Side-chain swaps in a nanobody against a Caulobacterales PRC-barrel domain protein

The nanobody covered a largely hydrophobic patch on the strands of its target, a PRC-barrel domain-containing protein from Caulobacterales. Threonines and glutamates bordered the patch, and a proline-rich tail led away from it. Every structure and binding outcome described here was computed, and none was measured.

Target sequence: MTDDDIPILSAPPPEHWDESFAQGLVGKIMLVNLTFLDAEGELEGREAFYGVVITADAEEGILLDLLGPQDGDTTTLPPQTSNIVAAAPGLYPLTDGETVENPDFLSSWTIAGPEEPANDPE

Starting nanobody: QVQLQESGGGLVQAGGSLRLSCAASGRTHRLFAMGWFRQAPGKEREFVTAIFLPVGYTNYADSVKGRFTISRDNAKNTAYLQMNSLKPEDTAVYYCAGGPFGADPDDDEYDYWGQGTQVTVSS

Predicted starting complex, target first:
């Protein structure tokens, strides 16, 4: 949805996965923006990274082969497409002033502070 | 899947230090985060710290800030927890956890768990 909303990026409902849209992600460059919140819900930090989408699966999520500073690494994002939008051509900022040129997609994720994950899944 | 193996627990006097390790194996390319939780007798398991592997961002429970440090070696798929200035209140079984990133704290975003290692801090 948006980066400015209350961090409601809990496990997404199944209908937040658009299979047709997800198939279009494979082979494309995605810029990932992370917003980290502290235990009180206040902004603590921001990070960004990017990579090529290798697979997009409703069960296992979105696998990226990372580029730039994290070249050689991989990671998996949750299976959610509602927070992904096409990127207009241009230069996009990464952490610390570096940029990525012409990513295909942008996604935004909010990570709640430590107080929130203080339990096992009850 | 992913297997997690902890090491480094033990008995230490208050004020002392311990270093825990957690080695991941298997389908490690799917890990987004690794972290530590702990469970003291009679208490619910609680978050201690996490590191977000692609970017190296870390966060900590308030009770351990300034005393504990998490780090990673991505080439070895291993996370480390350096615990300094230990207190009797830190006595617990420490569990390594890992998994893909999720957005719902109530659904627990950590799919993989180690068996736990006992840390005992004597007063």

Residues were numbered sequentially along each chain, without an antibody numbering scheme. All swaps were in the nanobody, and each candidate was built from and compared with the best design so far, initially the starting sequence.

Candidate 1 changed leucine 31 to valine in CDR1, and phenylalanine 101 to serine and alanine 103 to glycine in CDR3. Leu31 had no consistent partner, Phe101 lay against target Pro78, Trp109 and Ile111, and Ala103 met target Ser10. Predicted binding was greatly reduced, and the complex could not be modelled reliably. Serine probably left a hydrophobic site underfilled, although any of the swaps could have contributed.

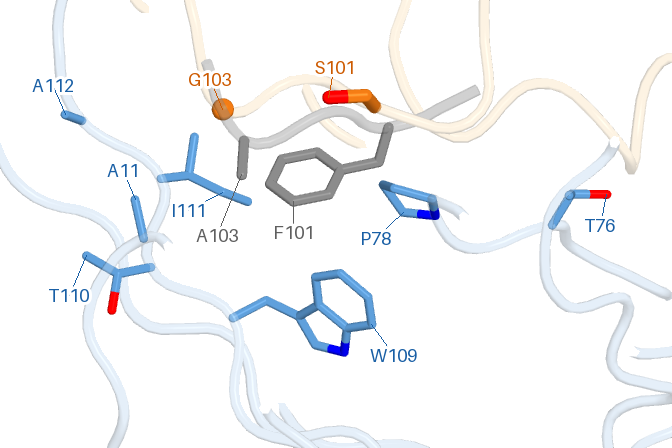
Phenylalanine 101 to serine and alanine 103 to glycine near target Pro78, Trp109 and Ile111, with old side chains gray, new ones orange and target residues blue. Throughout, dashed lines are the polar contacts of just the one model drawn; only those that persist from model to model count as bonds in the text.

Candidate 2 combined arginine 27 to valine in CDR1, tyrosine 57 to tryptophan in CDR2 and phenylalanine 101 to aspartate. Arg27 had no regular contact, Tyr57 rested on target Phe36, Gly45 and Glu47 and hydrogen-bonded to Glu44, and Phe101 occupied the Trp109 site. The set was predicted to impair binding severely, leaving the nanobody's placement uncertain. Burying a charge at 101 and losing the tyrosine hydroxyl were both plausible causes.

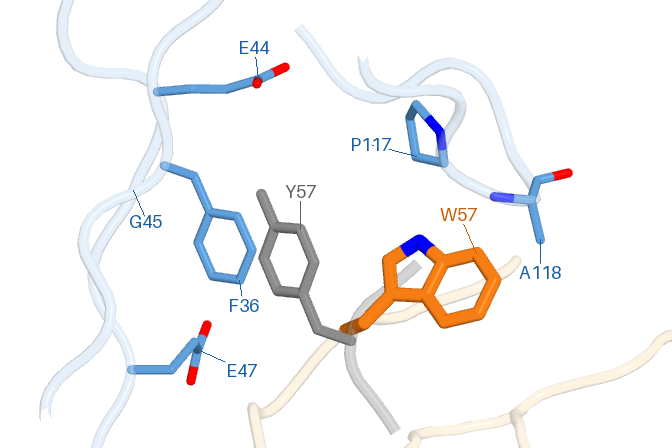
Tyrosine 57 to tryptophan beside target Phe36, Glu44, Gly45 and Glu47.

Candidate 3 changed only aspartate 107 to glutamate, at a CDR3 position with no lasting target contact. Predicted binding fell sharply, and no dependable arrangement emerged. The contacts did not explain why so conservative a swap mattered.

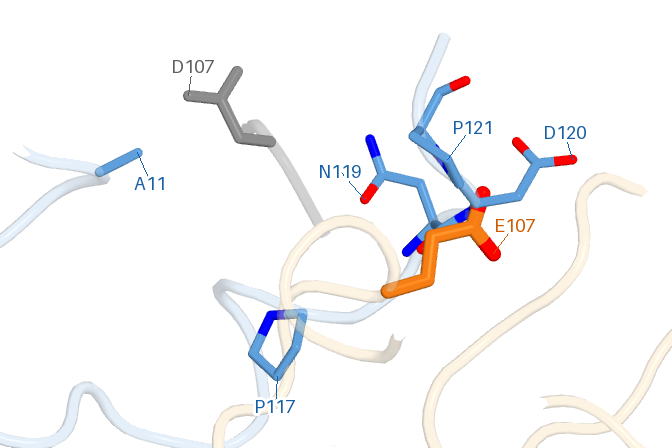
Aspartate 107 to glutamate, overlaid on the earlier pose near target Pro117, Asn119 and Asp120.

Candidate 4 altered CDR2 with proline 54 to serine, valine 55 to tyrosine and tyrosine 57 to leucine. Pro54 touched target Phe49 and Leu66, Val55 touched Glu47 and Phe49, and Tyr57 bonded to Glu44. Predicted binding was much reduced, with no trustworthy model of the complex. Lost nonpolar contact, crowding at 55 or the missing hydrogen bond might each have been responsible.

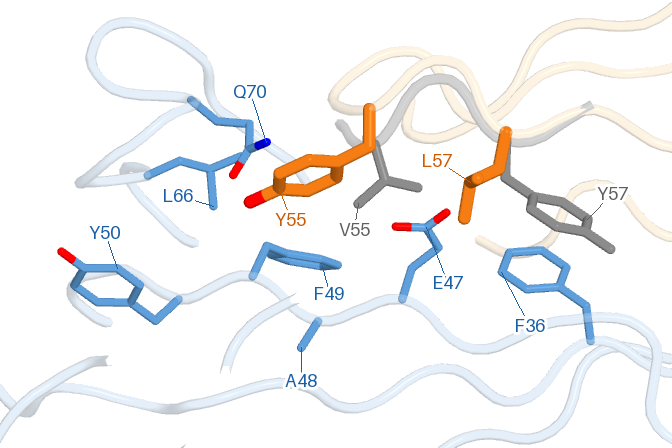
Valine 55 to tyrosine and tyrosine 57 to leucine, overlaid on the earlier pose near target Phe36, Glu47 and Phe49.

Candidate 5 changed proline 54 to valine, replacing the ring that sat against target Phe49 and Leu66. This swap was predicted to improve binding and was carried forward. Val54 kept those partners and reached target Gln70 and Thr75, while the nanobody shifted and Val55 gained contact with target Leu34. A branched hydrophobic side chain on a less constrained backbone probably let CDR2 settle more fully onto the strands.

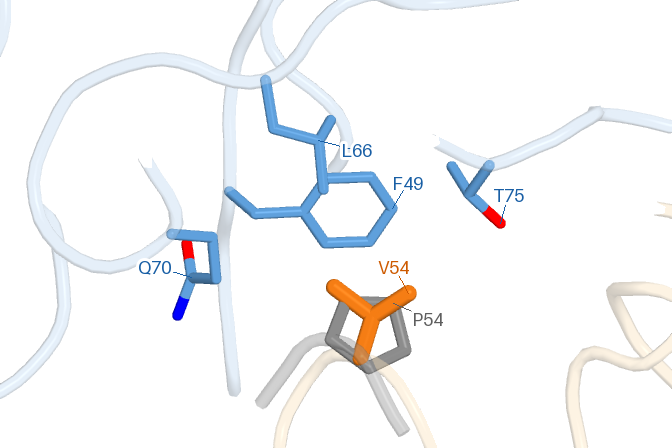
Proline 54 to valine among target Phe49, Leu66, Gln70 and Thr75.

Candidate 6 carried tyrosine 57 to phenylalanine, phenylalanine 101 to arginine and aspartate 104 to glutamate. Tyr57 still bonded to target Glu44, Phe101 now lay among target Val32, Leu34, Phe49, Leu77, Pro78 and Trp109, and Asp104 in CDR3 touched target Ala112. A large reduction in binding was predicted, and the binding mode was unresolved. Arginine seemed ill suited to such nonpolar surroundings, but the simultaneous loss of the hydroxyl at 57 could also have mattered.

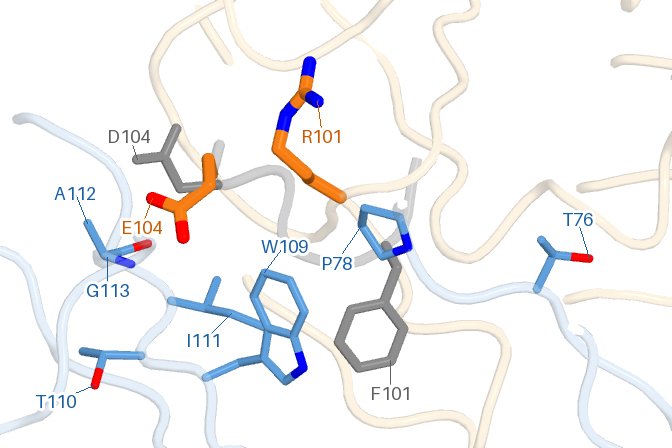
Phenylalanine 101 to arginine and aspartate 104 to glutamate, overlaid on the earlier pose near target Pro78, Trp109 and Ala112.

Candidate 7 introduced phenylalanine 52 to glutamate and asparagine 59 to aspartate in CDR2, with glycine 102 to arginine in CDR3. Phe52 lay on target Phe36 and Ile111, Asn59 met target Pro114, and Gly102 grazed Ile111. These swaps were predicted to impair binding heavily and gave no credible complex. Charge on a hydrophobic patch, and added acidity near target Glu44, were likely liabilities, though neither was tested alone.

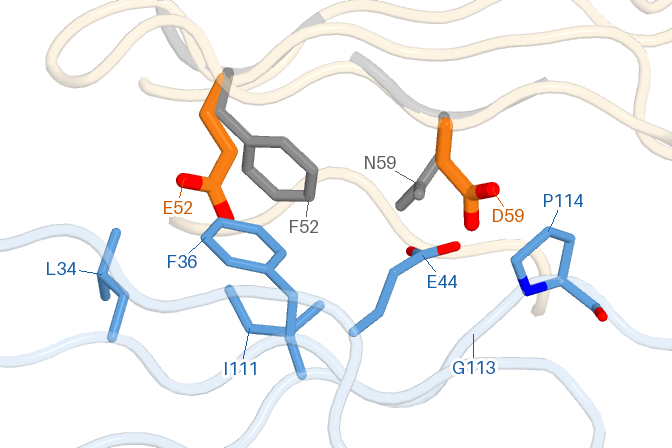
Phenylalanine 52 to glutamate and asparagine 59 to aspartate, overlaid on the earlier pose near target Phe36, Glu44, Ile111 and Pro114.

Candidate 8 changed valine 55 to glutamine, where the valine nestled against target Leu34, Glu47 and Phe49. Predicted binding was strongly reduced, and the nanobody could not be positioned with confidence. The longer, polar side chain probably fitted poorly in a small, mostly nonpolar space.

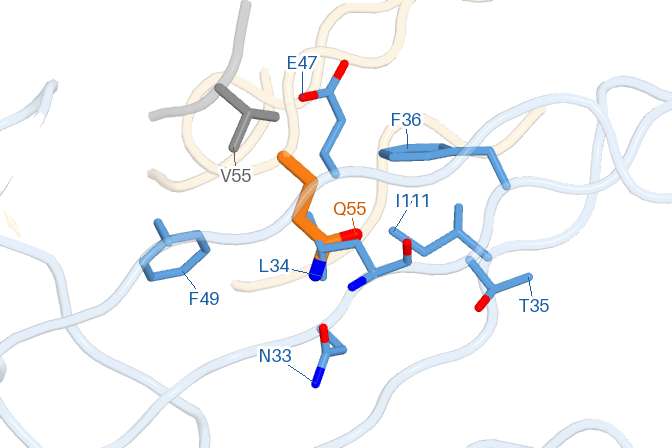
Valine 55 to glutamine, overlaid on the earlier pose near target Leu34, Glu47 and Phe49.

Candidate 9 joined phenylalanine 32 to asparagine in CDR1 with alanine 103 to serine and proline 105 to tyrosine in CDR3. Phe32 contacted target Leu34 and Phe49, Ala103 brushed Ile111, and Pro105 lay along target Ala112, Gly113 and Pro114. Predicted binding was improved, and all three swaps were retained. Asn32 only skimmed target Thr75, Ser103 remained marginal, and Tyr105 added Ile111 to the proline's partners. The broad ring may have covered the start of the tail better, but its contribution was not isolated.

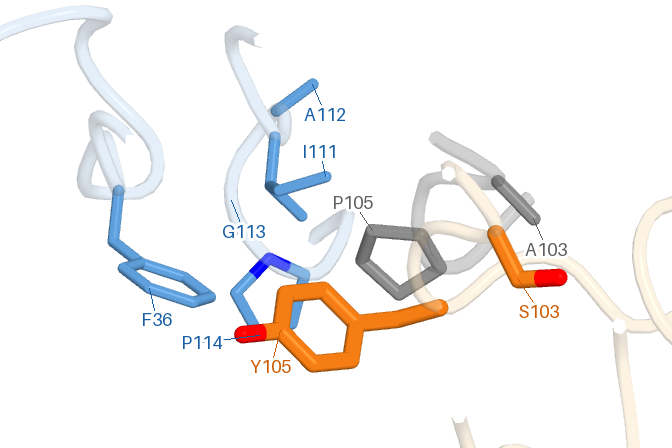
Proline 105 to tyrosine and alanine 103 to serine along target Ile111, Ala112, Gly113 and Pro114.

Candidate 10 comprised phenylalanine 52 to tyrosine, glycine 102 to serine and aspartate 104 to glycine. Phe52 covered target Phe36 and Ile111, while Gly102 lightly touched Trp109 and Ile111, and Asp104 did likewise with Ile111 and Ala112. The combination was predicted to impair binding. Tyr52 kept the same partners, Ser102 made no consistent contact and Gly104 grazed Ile111. Nanobody Asn59 lost its hydrogen bond to target Glu44, and both it and framework Phe47 left target Pro114, suggesting that this edge had loosened.

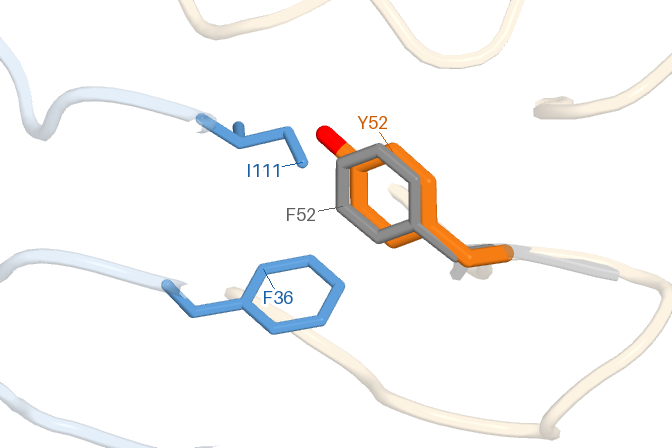
Phenylalanine 52 to tyrosine against target Phe36 and Ile111.

Candidate 11 changed tyrosine 57 to glutamate, removing the ring that lay on target Phe36 and Glu47 and the hydroxyl that bonded to Glu44. Predicted binding dropped steeply, and no reliable complex was obtained. Losing these interactions while placing a negative charge between target glutamates was the likely reason.

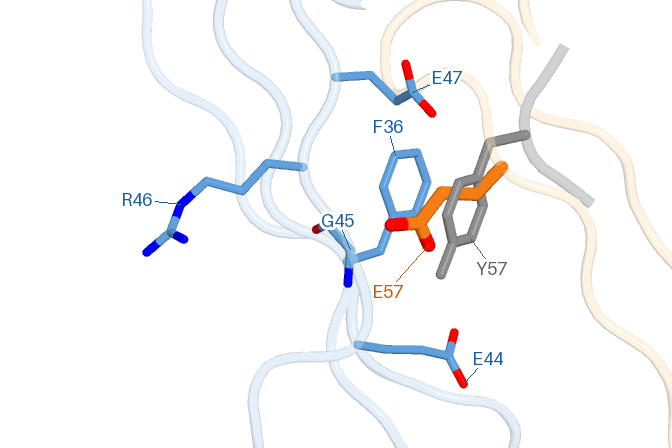
Tyrosine 57 to glutamate, overlaid on the earlier pose near target Phe36, Glu44 and Glu47.

Candidate 12 grouped arginine 30 to histidine in CDR1 with tyrosine 57 to glutamine and asparagine 59 to serine. Arg30 formed a salt bridge with target Glu60, Tyr57 and Asn59 both bonded to target Glu44, and Asn59 also touched Pro114. The predicted loss of binding was large, and the geometry was left in doubt. Polar contacts at both edges were probably weakened together, so no single swap could be blamed.

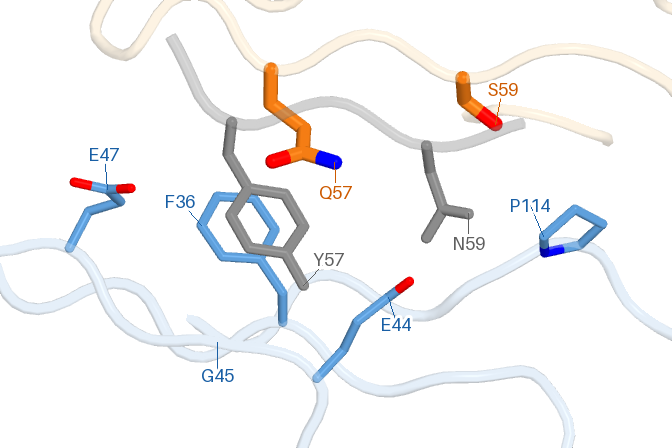
Tyrosine 57 to glutamine and asparagine 59 to serine near target Phe36, Glu44 and Pro114.

Candidate 13 changed phenylalanine 52 to tryptophan, enlarging the ring on target Phe36 and Ile111. Predicted binding was reduced. Trp52 retained both partners, and nanobody Asn32 even gained a hydrogen bond to the backbone of target Thr76. The contacts did not account for the decline, although the site may have had little room beyond a phenyl ring.

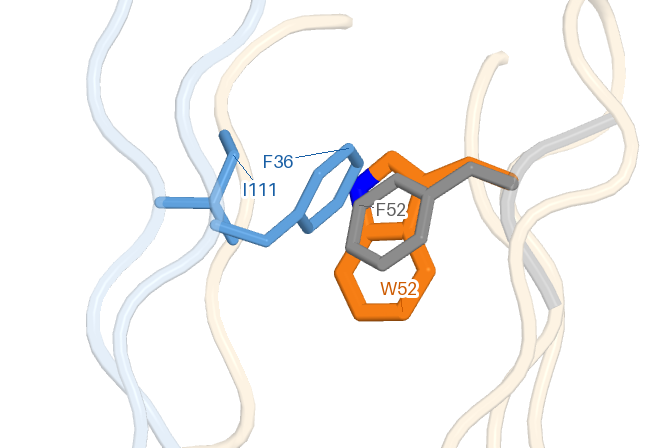
Phenylalanine 52 to tryptophan against target Phe36 and Ile111.

Candidate 14 changed phenylalanine 101 to leucine, in the site lined by target Val32, Leu34, Phe49, Leu77, Pro78 and Trp109. The swap was predicted to improve binding and joined the best design so far. Leu101 touched only Leu34, Pro78 and Trp109, but nanobody His29 gained a hydrogen bond to target Thr76, and Asn32 gained one to its backbone. Unlike serine, aspartate or arginine, leucine kept the site hydrophobic, and its smaller bulk may have let CDR1 sit closer.

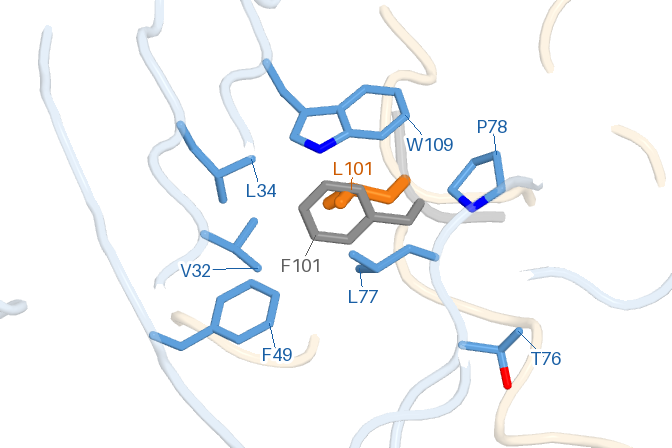
Phenylalanine 101 to leucine near target Leu34, Thr76, Pro78 and Trp109.

Candidate 15 combined arginine 30 to isoleucine, glycine 102 to serine and aspartate 107 to proline. Arg30 paired with target Glu60, Gly102 skimmed target Trp109 and Ile111, and Asp107 had no regular partner. Predicted binding was essentially unchanged, and the swaps were not adopted. Ile30 leaned on target Thr76, while Ser102 and Pro107 made no persistent contact. The bond from Asn59 to target Glu44 and the contact of Tyr105 with target Ile111 disappeared, but framework Asp62 also moved away from the like-charged target Glu116. Gains and losses may have cancelled.

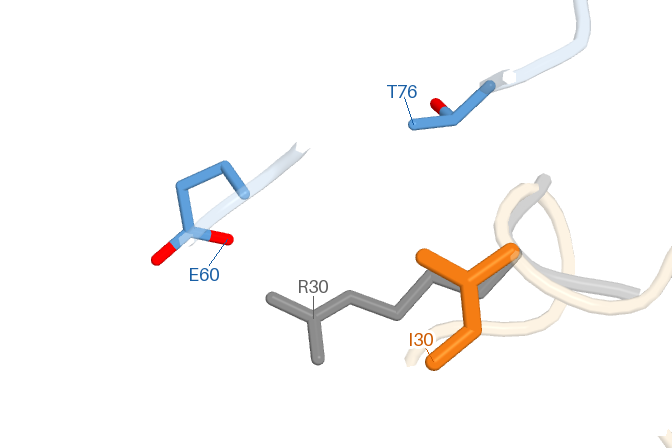
Arginine 30 to isoleucine near target Glu60 and Thr76.

Candidate 16 changed phenylalanine 52 to tyrosine on its own, again at target Phe36 and Ile111. It was predicted to impair binding. Tyr52 kept both contacts, but nanobody Tyr105 no longer reached Ile111. As with tryptophan, extra bulk and polarity may have disturbed a closely fitted hydrophobic site.

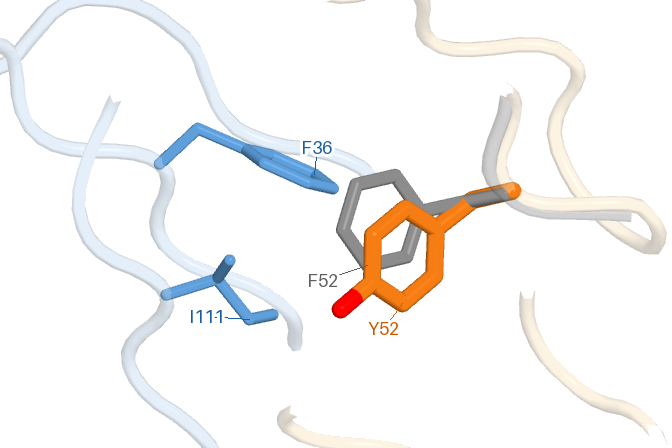
Phenylalanine 52 to tyrosine as a single swap, beside target Phe36 and Ile111.

Candidate 17 changed histidine 29 to serine in CDR1, where the histidine hydrogen-bonded to target Thr76 through both backbone and side chain. Predicted binding stayed about level, so His29 remained. Ser29 preserved those bonds, rested against target Thr75 and added a backbone hydrogen bond to it. Pairing with this strand apparently did not require the histidine ring.

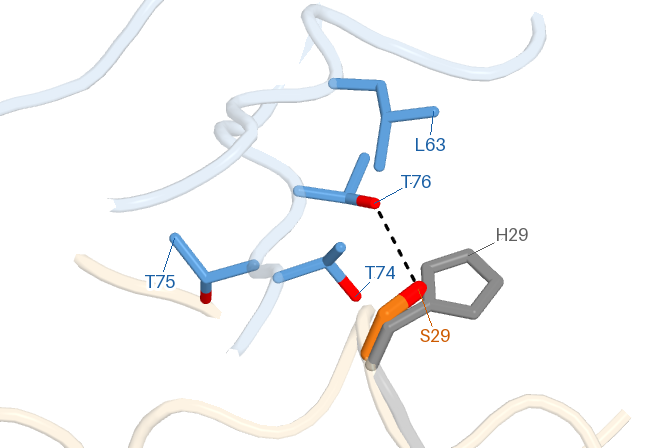
Histidine 29 to serine beside target Thr74, Thr75 and Thr76.

Candidate 18 changed valine 55 to isoleucine, adding a carbon where valine met target Leu34, Glu47 and Phe49. Predicted binding was reduced, and the swap was discarded. Ile55 had the same partners, so the contacts offered no direct explanation. Together with the glutamine and tyrosine candidates, the result suggested little room for anything larger than valine.

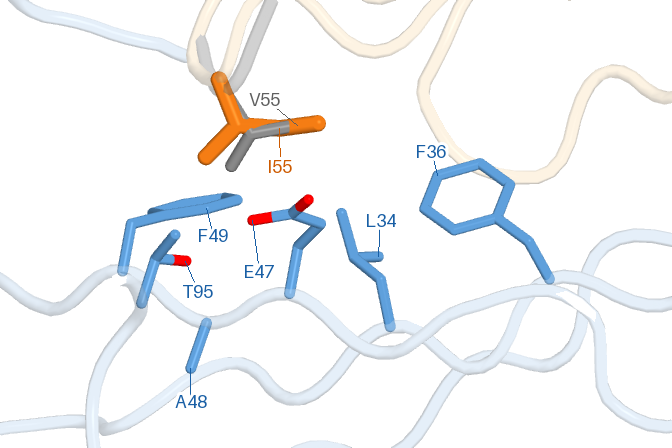
Valine 55 to isoleucine against target Leu34, Glu47 and Phe49.

Candidate 14 was the best design overall, with a confidently modelled interface and predicted binding greatly improved over the start. It carried phenylalanine 32 to asparagine, proline 54 to valine, phenylalanine 101 to leucine, alanine 103 to serine and proline 105 to tyrosine.

Final nanobody: QVQLQESGGGLVQAGGSLRLSCAASGRTHRLNAMGWFRQAPGKEREFVTAIFLVVGYTNYADSVKGRFTISRDNAKNTAYLQMNSLKPEDTAVYYCAGGPLGSDYDDDEYDYWGQGTQVTVSS

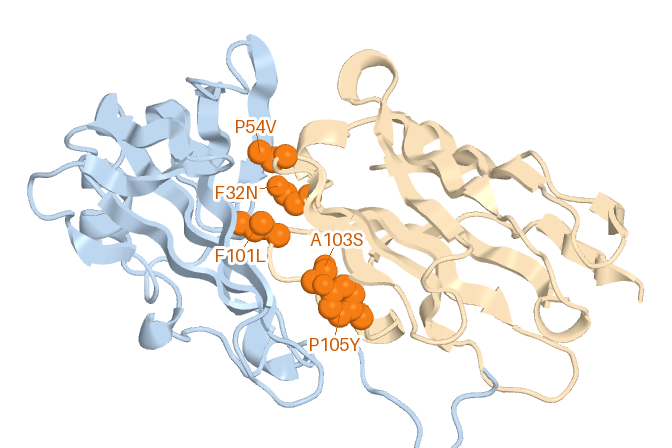
The whole final complex, with the target pale blue, the nanobody pale orange and side chains that differ from the start as orange spheres.

The predictions favored closely sized hydrophobic side chains at the center of this surface: nanobody Phe52 on target Phe36 and Ile111, Val54 and Val55 around target Phe49, and Leu101 against target Leu34, Pro78 and Trp109. At the edges they favored hydrogen-bonding groups, above all Tyr57, which met target Glu44 alongside Asn59 and was never replaced without a large predicted loss, though only glutamate was tested alone. Histidine or serine at 29, together with Asn32, suited target Thr75 and Thr76. Tyr105 covered the start of the target's tail, although it and Asn32 were only introduced together. Nanobody Arg27 and Arg30 paired with target Glu60, but Arg30 appeared replaceable.

The predictions argued against larger side chains at 52 and 55, negative charge at 57 and, for unexplained reasons, glutamate at 107. Less directly, from combined swaps, they also disfavored charge at 52 and polar or charged residues at 101.